Substitutions in a minibinder against a MarR family regulator

The starting design was a 63-residue minibinder whose two helices and connecting loop lay against a MarR family winged helix-turn-helix transcriptional regulator from Actinomycetes. All structures were predicted, and every binding outcome was computed from them rather than measured.

Target: MTSTPMSSLLSPLLRSIGAMDQDILDLYKERGLWPFRSSWTPVLLTLADQPATITALADAHGVGHASMSQRIAAMAKENLVDYARGADARSRVISLTDAGREAMSVARAEWDATEAAISRLDAETGGLLIEAGRRLHAALDERAFGDRIRDELPEVRRSHL

Starting design: PSDEEMLAYLKERVEGVLDGLVEFLEEYANGDEDFTEEEVEKILQEFVEMFEEVEREYEAHFS

This is the structural model for those sequences.
Amino acid sequence: MTSTPMSSLLSPLLRSIGAMDQDILDLYKERGLWPFRSSWTPVLLTLADQPATITALADAHGVGHASMSQRIAAMAKENLVDYARGADARSRVISLTDAGREAMSVARAEWDATEAAISRLDAETGGLLIEAGRRLHAALDERAFGDRIRDELPEVRRSHL
Amino acid sequence: PSDEEMLAYLKERVEGVLDGLVEFLEEYANGDEDFTEEEVEKILQEFVEMFEEVEREYEAHFS
Repeated sequence: MTSTPMSSLLSPLLRSIGAMDQDILDLYKERGLWPFRSSWTPVLLTLADQPATITALADAHGVGHASMSQRIAAMAKENLVDYARGADARSRVISLTDAGREAMSVARAEWDATEAAISRLDAETGGLLIEAGRRLHAALDERAFGDRIRDELPEVRRSHL
Repeated sequence: PSDEEMLAYLKERVEGVLDGLVEFLEEYANGDEDFTEEEVEKILQEFVEMFEEVEREYEAHFS
């Protein structure tokens, strides 16, 4: 079943990225890494260097605290990380389990393969995708998309209620 | 995916968001970090947005 919204300039890109995400999930299932997520690998790599708070992990990976809390809870459920309590002067930190270290070494190979495939695909399609993403991110950091939309809106006389 | 498969998926999504919320509430309740009121409000709003995303996926499939 296909649900297609009204097409926009970005529709081919969004559909393509969605298909790539699904393929990555399918590969993880085929290789027995389910319910492991590719987004967990960078977090595990960070924790291999040293334990960290959820705030530090969220900041390091550019995601919201709620998103990182969800990832950590999911990884803890799979016994890949533990919560540790330090001295009174320390926050609760997240650390790798032995299972987490083993999962990381397997997941690293899958992560590297995925990154290589993305890089080759980008080169095959003109070398523009990864660079465009970086430029778009920087442009939106400079000026929010909402403000750019407002510049394109015609003057609209508001009707009463 | 079938309706049953989608409902099972959405249930797991909700359970995951709730697990994250419980983790945050434990951090806050235990004083594991010093959160300002503004920070707590921002983080709770992030959870609201995650639930709203689940709702949008439901609407996209079942509408």

The binder's first helix and loop presented acidic side chains to target K77, R85 and R92, while its second helix rested on target G64 to Q70. Each mutant was compared with the template, the best design up to that point, which was initially the starting design.

The F24E/E26Q mutant had far lower predicted affinity than the template. In the first helix, F24 had grazed target H65 and S69, and E26 had formed a salt bridge with target R92. No reliable pose emerged, so burying a charge and neutralizing the bridge both remained possible causes.

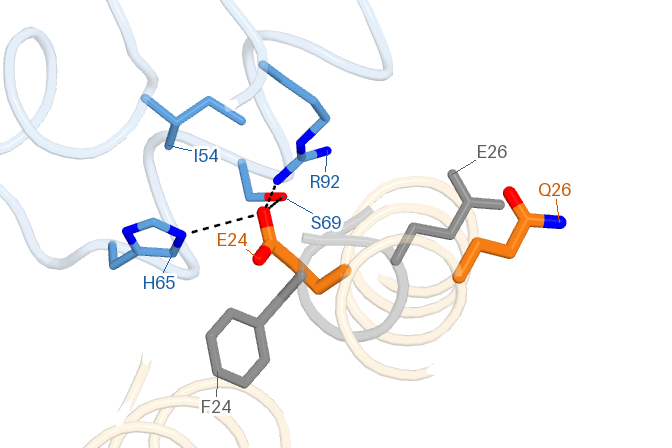
F24E and E26Q near target I54, H65, S69 and R92, with old side chains gray, new ones orange and target residues blue. Only one of the repeated predictions is pictured each time, with dashes for its possible hydrogen bonds; a bond that most other predictions lack is treated as absent in the text.

D19Y with N30W appeared to impair modelled binding severely. Both lay in the first helix, where D19 had paired with target K77 and N30 had made no stable contact. Tyrosine cannot replace that charge pairing, although the mutant could not be placed confidently enough to test this explanation.

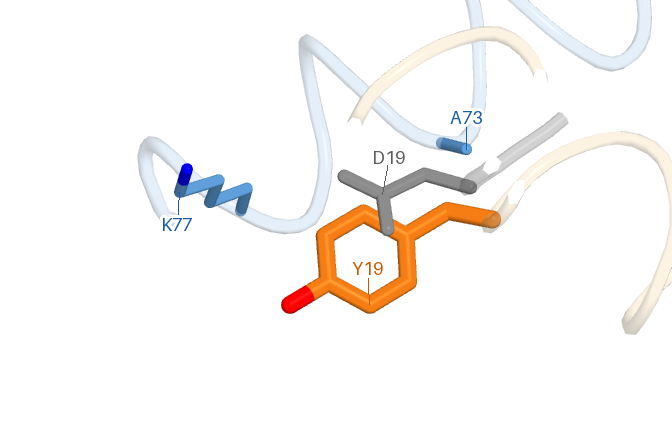
D19Y beside target A73 and K77.

Where E33H and I43H were made, predicted affinity fell steeply. Loop residue E33 had hydrogen-bonded to target T55, and I43, in the second helix, had packed against target H65. Histidine reproduces neither a carboxylate nor an aliphatic surface, and the resulting pose was uncertain.

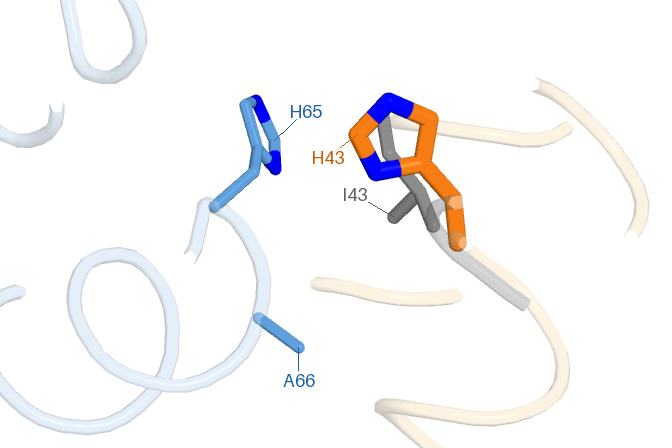
I43H beside target H65 and A66.

In silico, the affinity of D32L/M50P declined sharply. In the loop, L32 packed on target R90, S91 and R92 in place of salt bridges to R85 and R92. M50 had covered target A66, S67 and Q70, whereas P50 only brushed Q70 and plausibly distorted the second helix. Binder E15 gained a salt bridge to target K77, but E23 lost its hydrogen bond to target Y83 and E46 its packing on target G64.

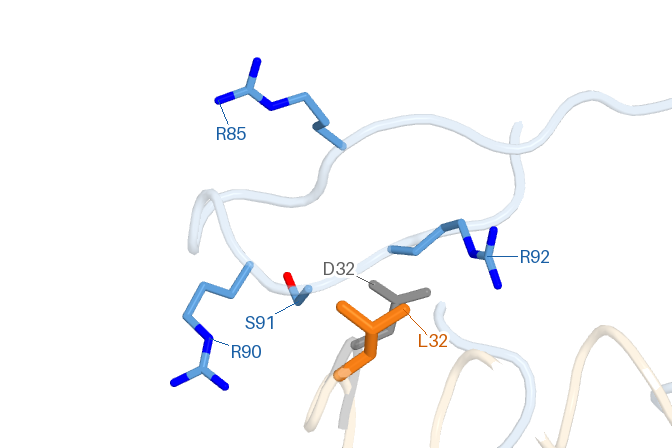
D32L among target R85, R90, S91 and R92.

The D32Q/F47V mutant showed much lower computed affinity and no dependable pose. Glutamine removed the charge that had paired with target R85 and R92. Valine, smaller and less suited to helices, replaced a second-helix ring that had rested on target A66.

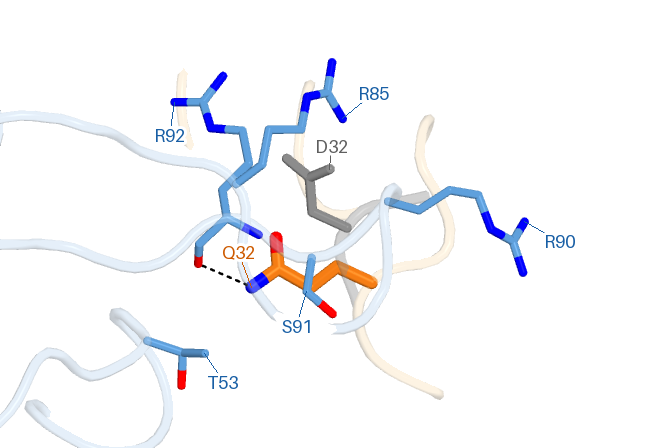
D32Q with target T53, R85, R90, S91 and R92.

I43L with F47K seemed to weaken predicted binding greatly, leaving the placement unresolved. The original side chains had packed on target H65 and A66, respectively. Leucine was a conservative change, so a charged lysine in this nonpolar patch was the likelier cause, though neither was tested alone.

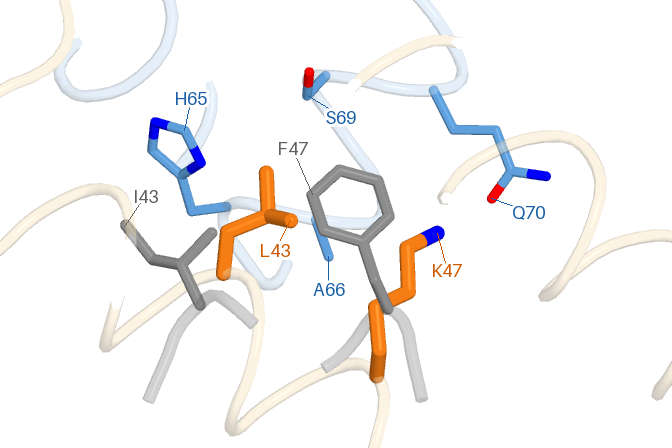
I43L and F47K facing target H65, A66, S69 and Q70.

With E26A and E46D, modelled affinity slipped. A26 kept only a glancing contact with target R92 instead of a salt bridge. E46, in the second helix, had packed on target G64 and A66 and hydrogen-bonded to the backbone of H65 and A66, while D46 hardly reached A66. Aspartate was probably too short to engage the exposed amides at the start of this target helix.

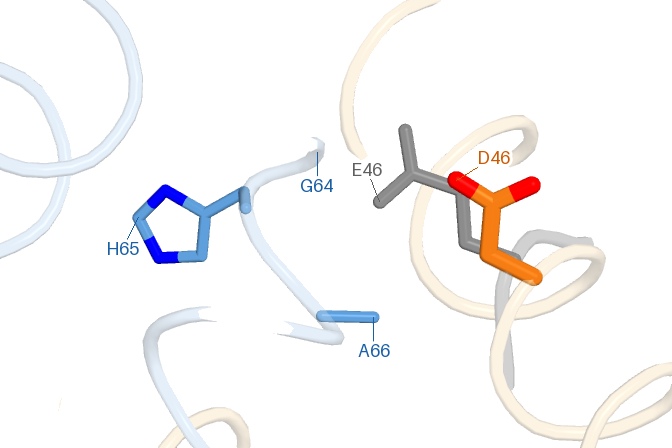
E46D beside target G64, H65 and A66.

The computed affinity of G20S/E27H dropped far below the template's, and its pose was unreliable. In the first helix, G20 had lain just against target S69, Q70 and A73, and E27 had hydrogen-bonded to target H65. Even serine may have crowded the close approach that glycine allowed.

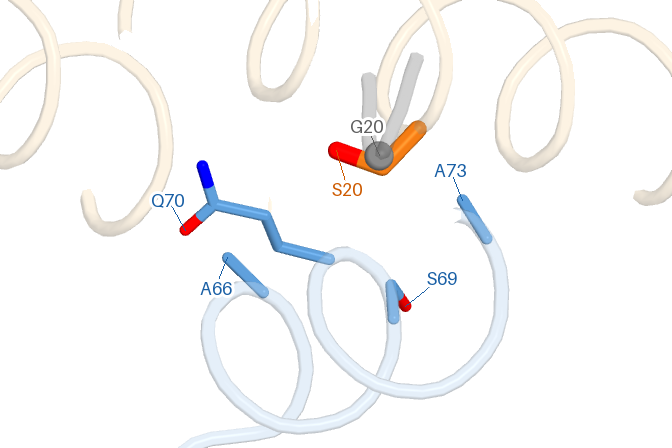
G20S opposite target A66, S69, Q70 and A73.

For F35L/M50G, predicted affinity was much lower, with no trustworthy complex. Loop residue F35 had packed on target H65, and M50 on target A66, S67 and Q70. Both substitutions removed nonpolar surface, and glycine may also have loosened the second helix.

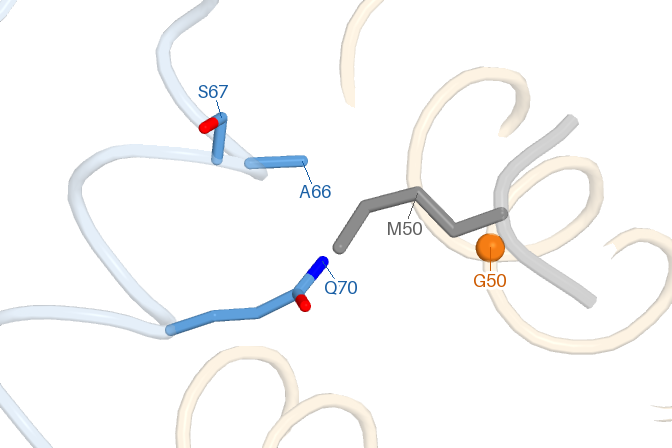
M50G opposite target A66, S67 and Q70.

N30Q with I43Q appeared to damage modelled binding heavily, and the binder's position was again uncertain. N30 had lacked a lasting contact, whereas I43 had leaned on target H65. Together with the histidine and leucine mutants, this suggested a preference for isoleucine, although each carried a second substitution.

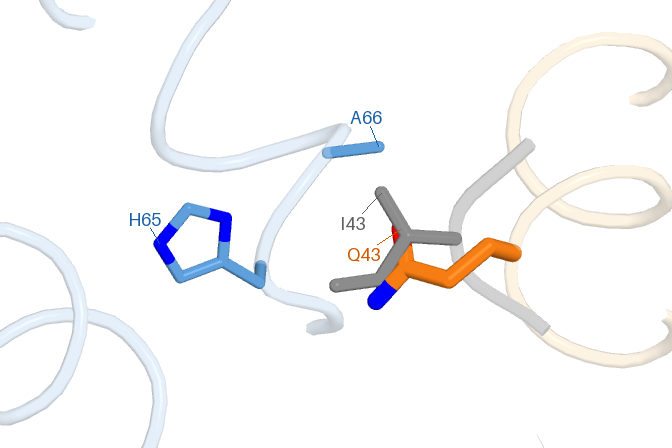
I43Q near target H65 and A66.

Where V17T and D32Y were made, predicted affinity climbed. T17, in the first helix, grazed target Q70 as valine had. Y32 retained packing on target R92 without the salt bridges to R85 and R92, and binder E23 lost its hydrogen bond to target Y83. An aromatic ring can lie favorably against arginine, which might explain a gain that the contacts alone did not. This mutant became the template.

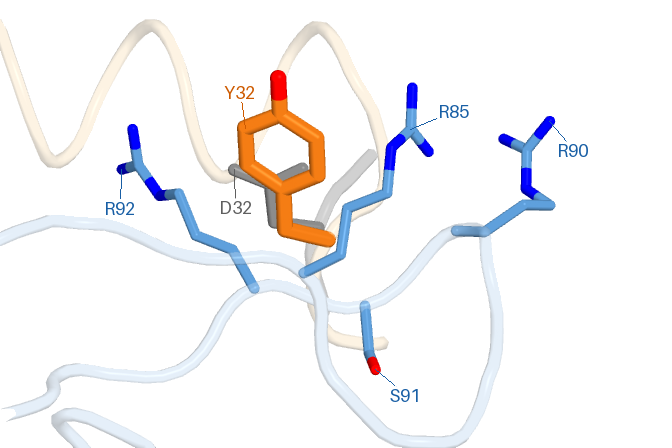
D32Y among target R85, R90, S91 and R92.

In silico, E33D/H61Y declined in affinity relative to the new template. E33 had hydrogen-bonded to target T53 and T55, whereas D33 made only a backbone hydrogen bond with target R90, presumably because it was too short for the threonines. Binder Y32 gained a hydrogen bond to target R85. Position 61, at the end of the second helix, made no stable contact with either side chain.

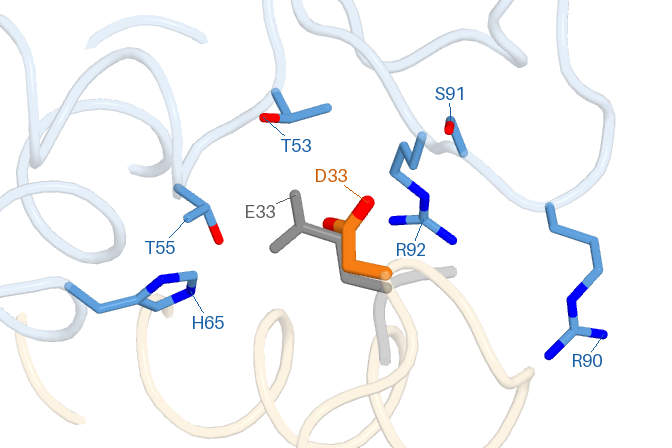
E33D with target T53, T55, H65, R90, S91 and R92.

The G20Y/N30Y mutant had far lower modelled affinity and could not be placed reliably. G20 had skimmed target S69, Q70 and A73, and N30 had grazed target R90. As with serine, the result suggested little room at position 20, although position 30 had also been changed only in mutants that fared badly.

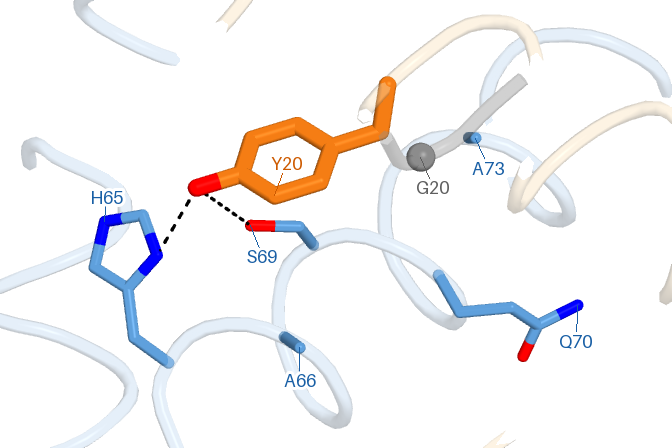
G20Y opposite target H65, A66, S69, Q70 and A73.

E12Q with F47N appeared to impair predicted binding severely. In the first helix, Q12 lost the faint contact of E12 with target R37, while N47 only brushed target A66, where phenylalanine had packed. After valine and lysine, this again pointed to a need for a large nonpolar side chain at position 47.

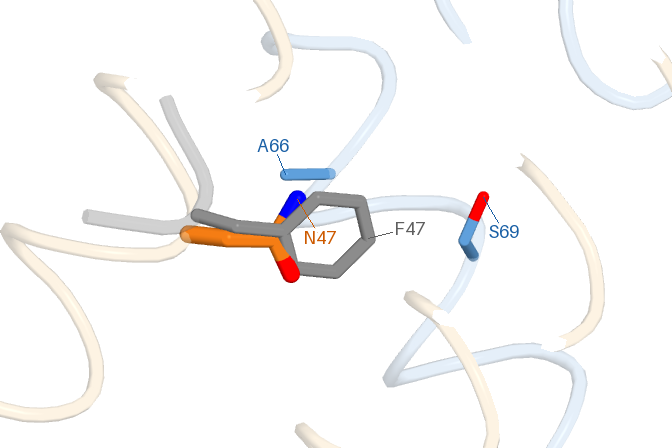
F47N beside target A66 and S69.

With G16Y and E23L, both in the first helix, computed affinity rose. G16 had scarcely met target Q70, but Y16 packed on Q70 and A74. E23 had packed on target Y83 and paired with R92, whereas L23 settled among target I54, S69, I72, A73 and Y83, a largely nonpolar pocket that probably suited leucine better. Binder E33 also gained a hydrogen bond to the backbone of target T55. Both substitutions were carried forward.

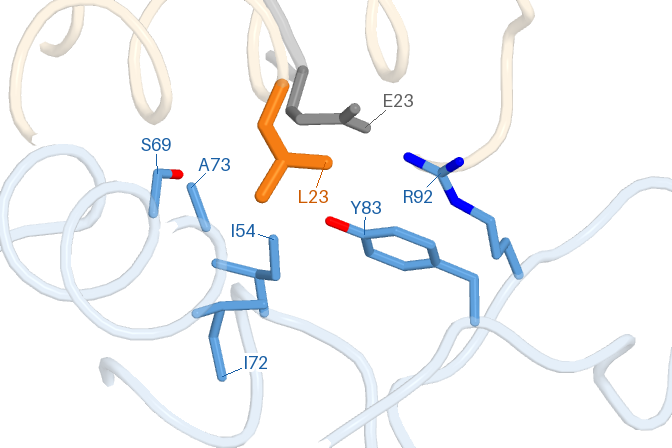
E23L among target I54, S69, I72, A73, Y83 and R92.

The modelled affinity of F24A/E27Y fell below that of this template. A24 still grazed target S69 but no longer H65. E27 had by then packed on target I54 and formed a salt bridge with R92, and Y27 packed on both without the charge pairing. Binder E46 lost its packing on target G64. Removing the phenylalanine may have weakened the binder's core, obscuring the effect of tyrosine.

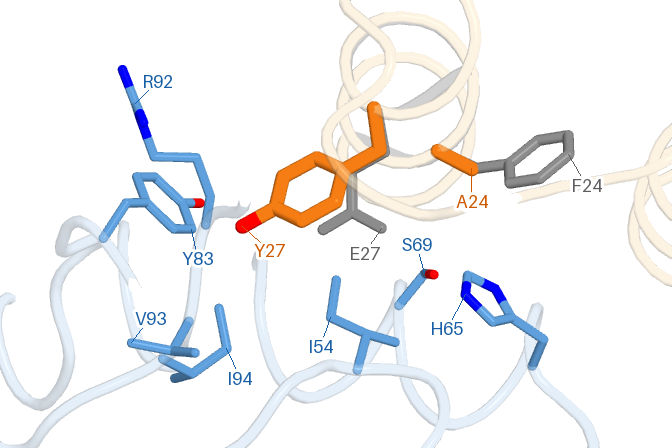
E27Y and F24A with target I54, H65, S69, Y83, R92, V93 and I94.

The E12A/E27W mutant had higher predicted affinity. A12 exchanged the template's salt bridge with target R37 for packing on target F36. W27 gave up the bridge to target R92 but packed on I54, Y83 and R92. Binder Y9 newly packed on target P35, and binder R13 and Y16 on target F36. The broad indole and the small alanine may together have seated the first helix more closely, and this mutant became the template.

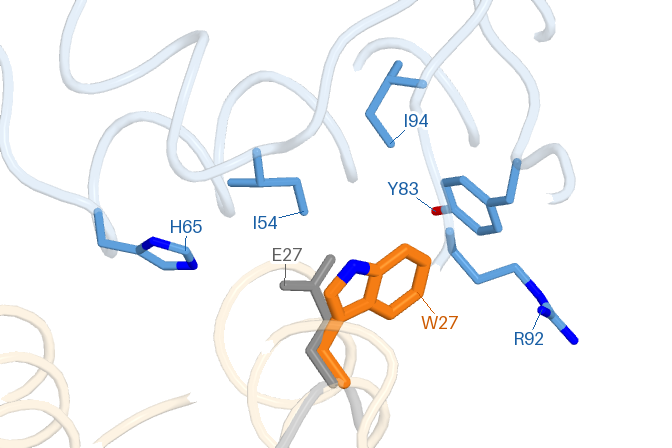
E27W among target I54, H65, Y83, R92 and I94.

E5D with E33K appeared to weaken modelled binding. Early in the first helix, the shorter D5 only grazed target K29, losing a salt bridge. E33 had packed on target T53 and hydrogen-bonded to the T55 side chain and the backbone of I54 and T55. Lysine, which cannot accept those bonds, merely brushed T55. Binder L23 also lost its packing on target S69, I72 and A73.

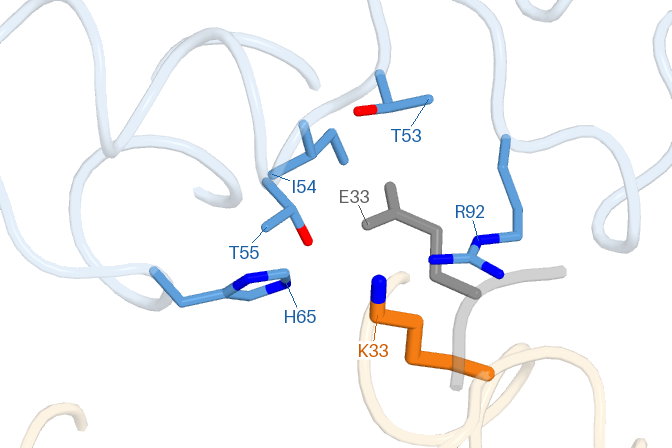
E33K with target T53, I54, T55, H65 and R92.

Where E33P and E53D were made, predicted affinity slipped. P33 kept none of the glutamate's contacts, and binder position 53, in the second helix, had no stable contact before or after. Binder L23 lost packing on target S69, I43 lost packing on target A66, and Y32 lost its backbone hydrogen bond with target R92. Proline probably both removed the loop's anchor and altered its path.

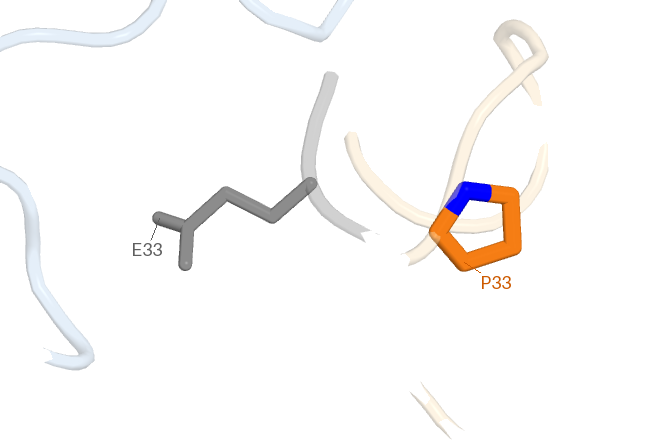
E33P, with the old binder laid onto the new pose and no target residue close enough to be drawn.

The best design overall therefore carried E12A, G16Y, V17T, E23L, E27W and D32Y. Its interface was confidently modelled, and its predicted affinity was far above that of the starting design.

Final design: PSDEEMLAYLKARVEYTLDGLVLFLEWYANGYEDFTEEEVEKILQEFVEMFEEVEREYEAHFS

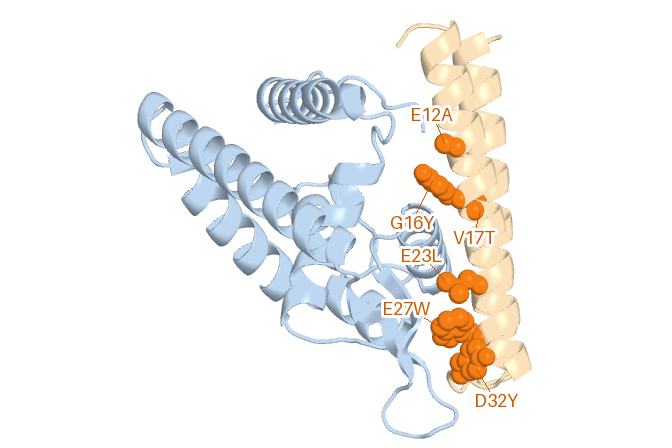
The whole final complex, with the target pale blue, the binder pale orange and side chains that differ from the start as orange spheres.

Because substitutions came in pairs, individual preferences remained inferences. The predictions favored nonpolar and aromatic side chains along the binder's first helix: alanine at 12 and tyrosines at 9 and 16 against target F36, leucine at 23 in the pocket lined by target I54, I72, A73 and Y83, and tryptophan at 27 against target I54, Y83 and R92. Loop Y32 also lay on that arginine, while binder F35, I43, F47 and M50 covered the target's H65 to Q70 stretch.

The favored polar anchors were full-length glutamates at binder positions 33 and 46, which reached the target backbone at I54 and T55 and at H65 and A66. These were accompanied by a hydrogen bond from T17 to target Q70 and salt bridges from binder E5, D19 and D34 to target K29, K77 and R90. The predictions argued against shortening or replacing the two anchoring glutamates, enlarging G20, trading F24, I43 or F47 for smaller or polar residues, and putting proline or glycine at position 50.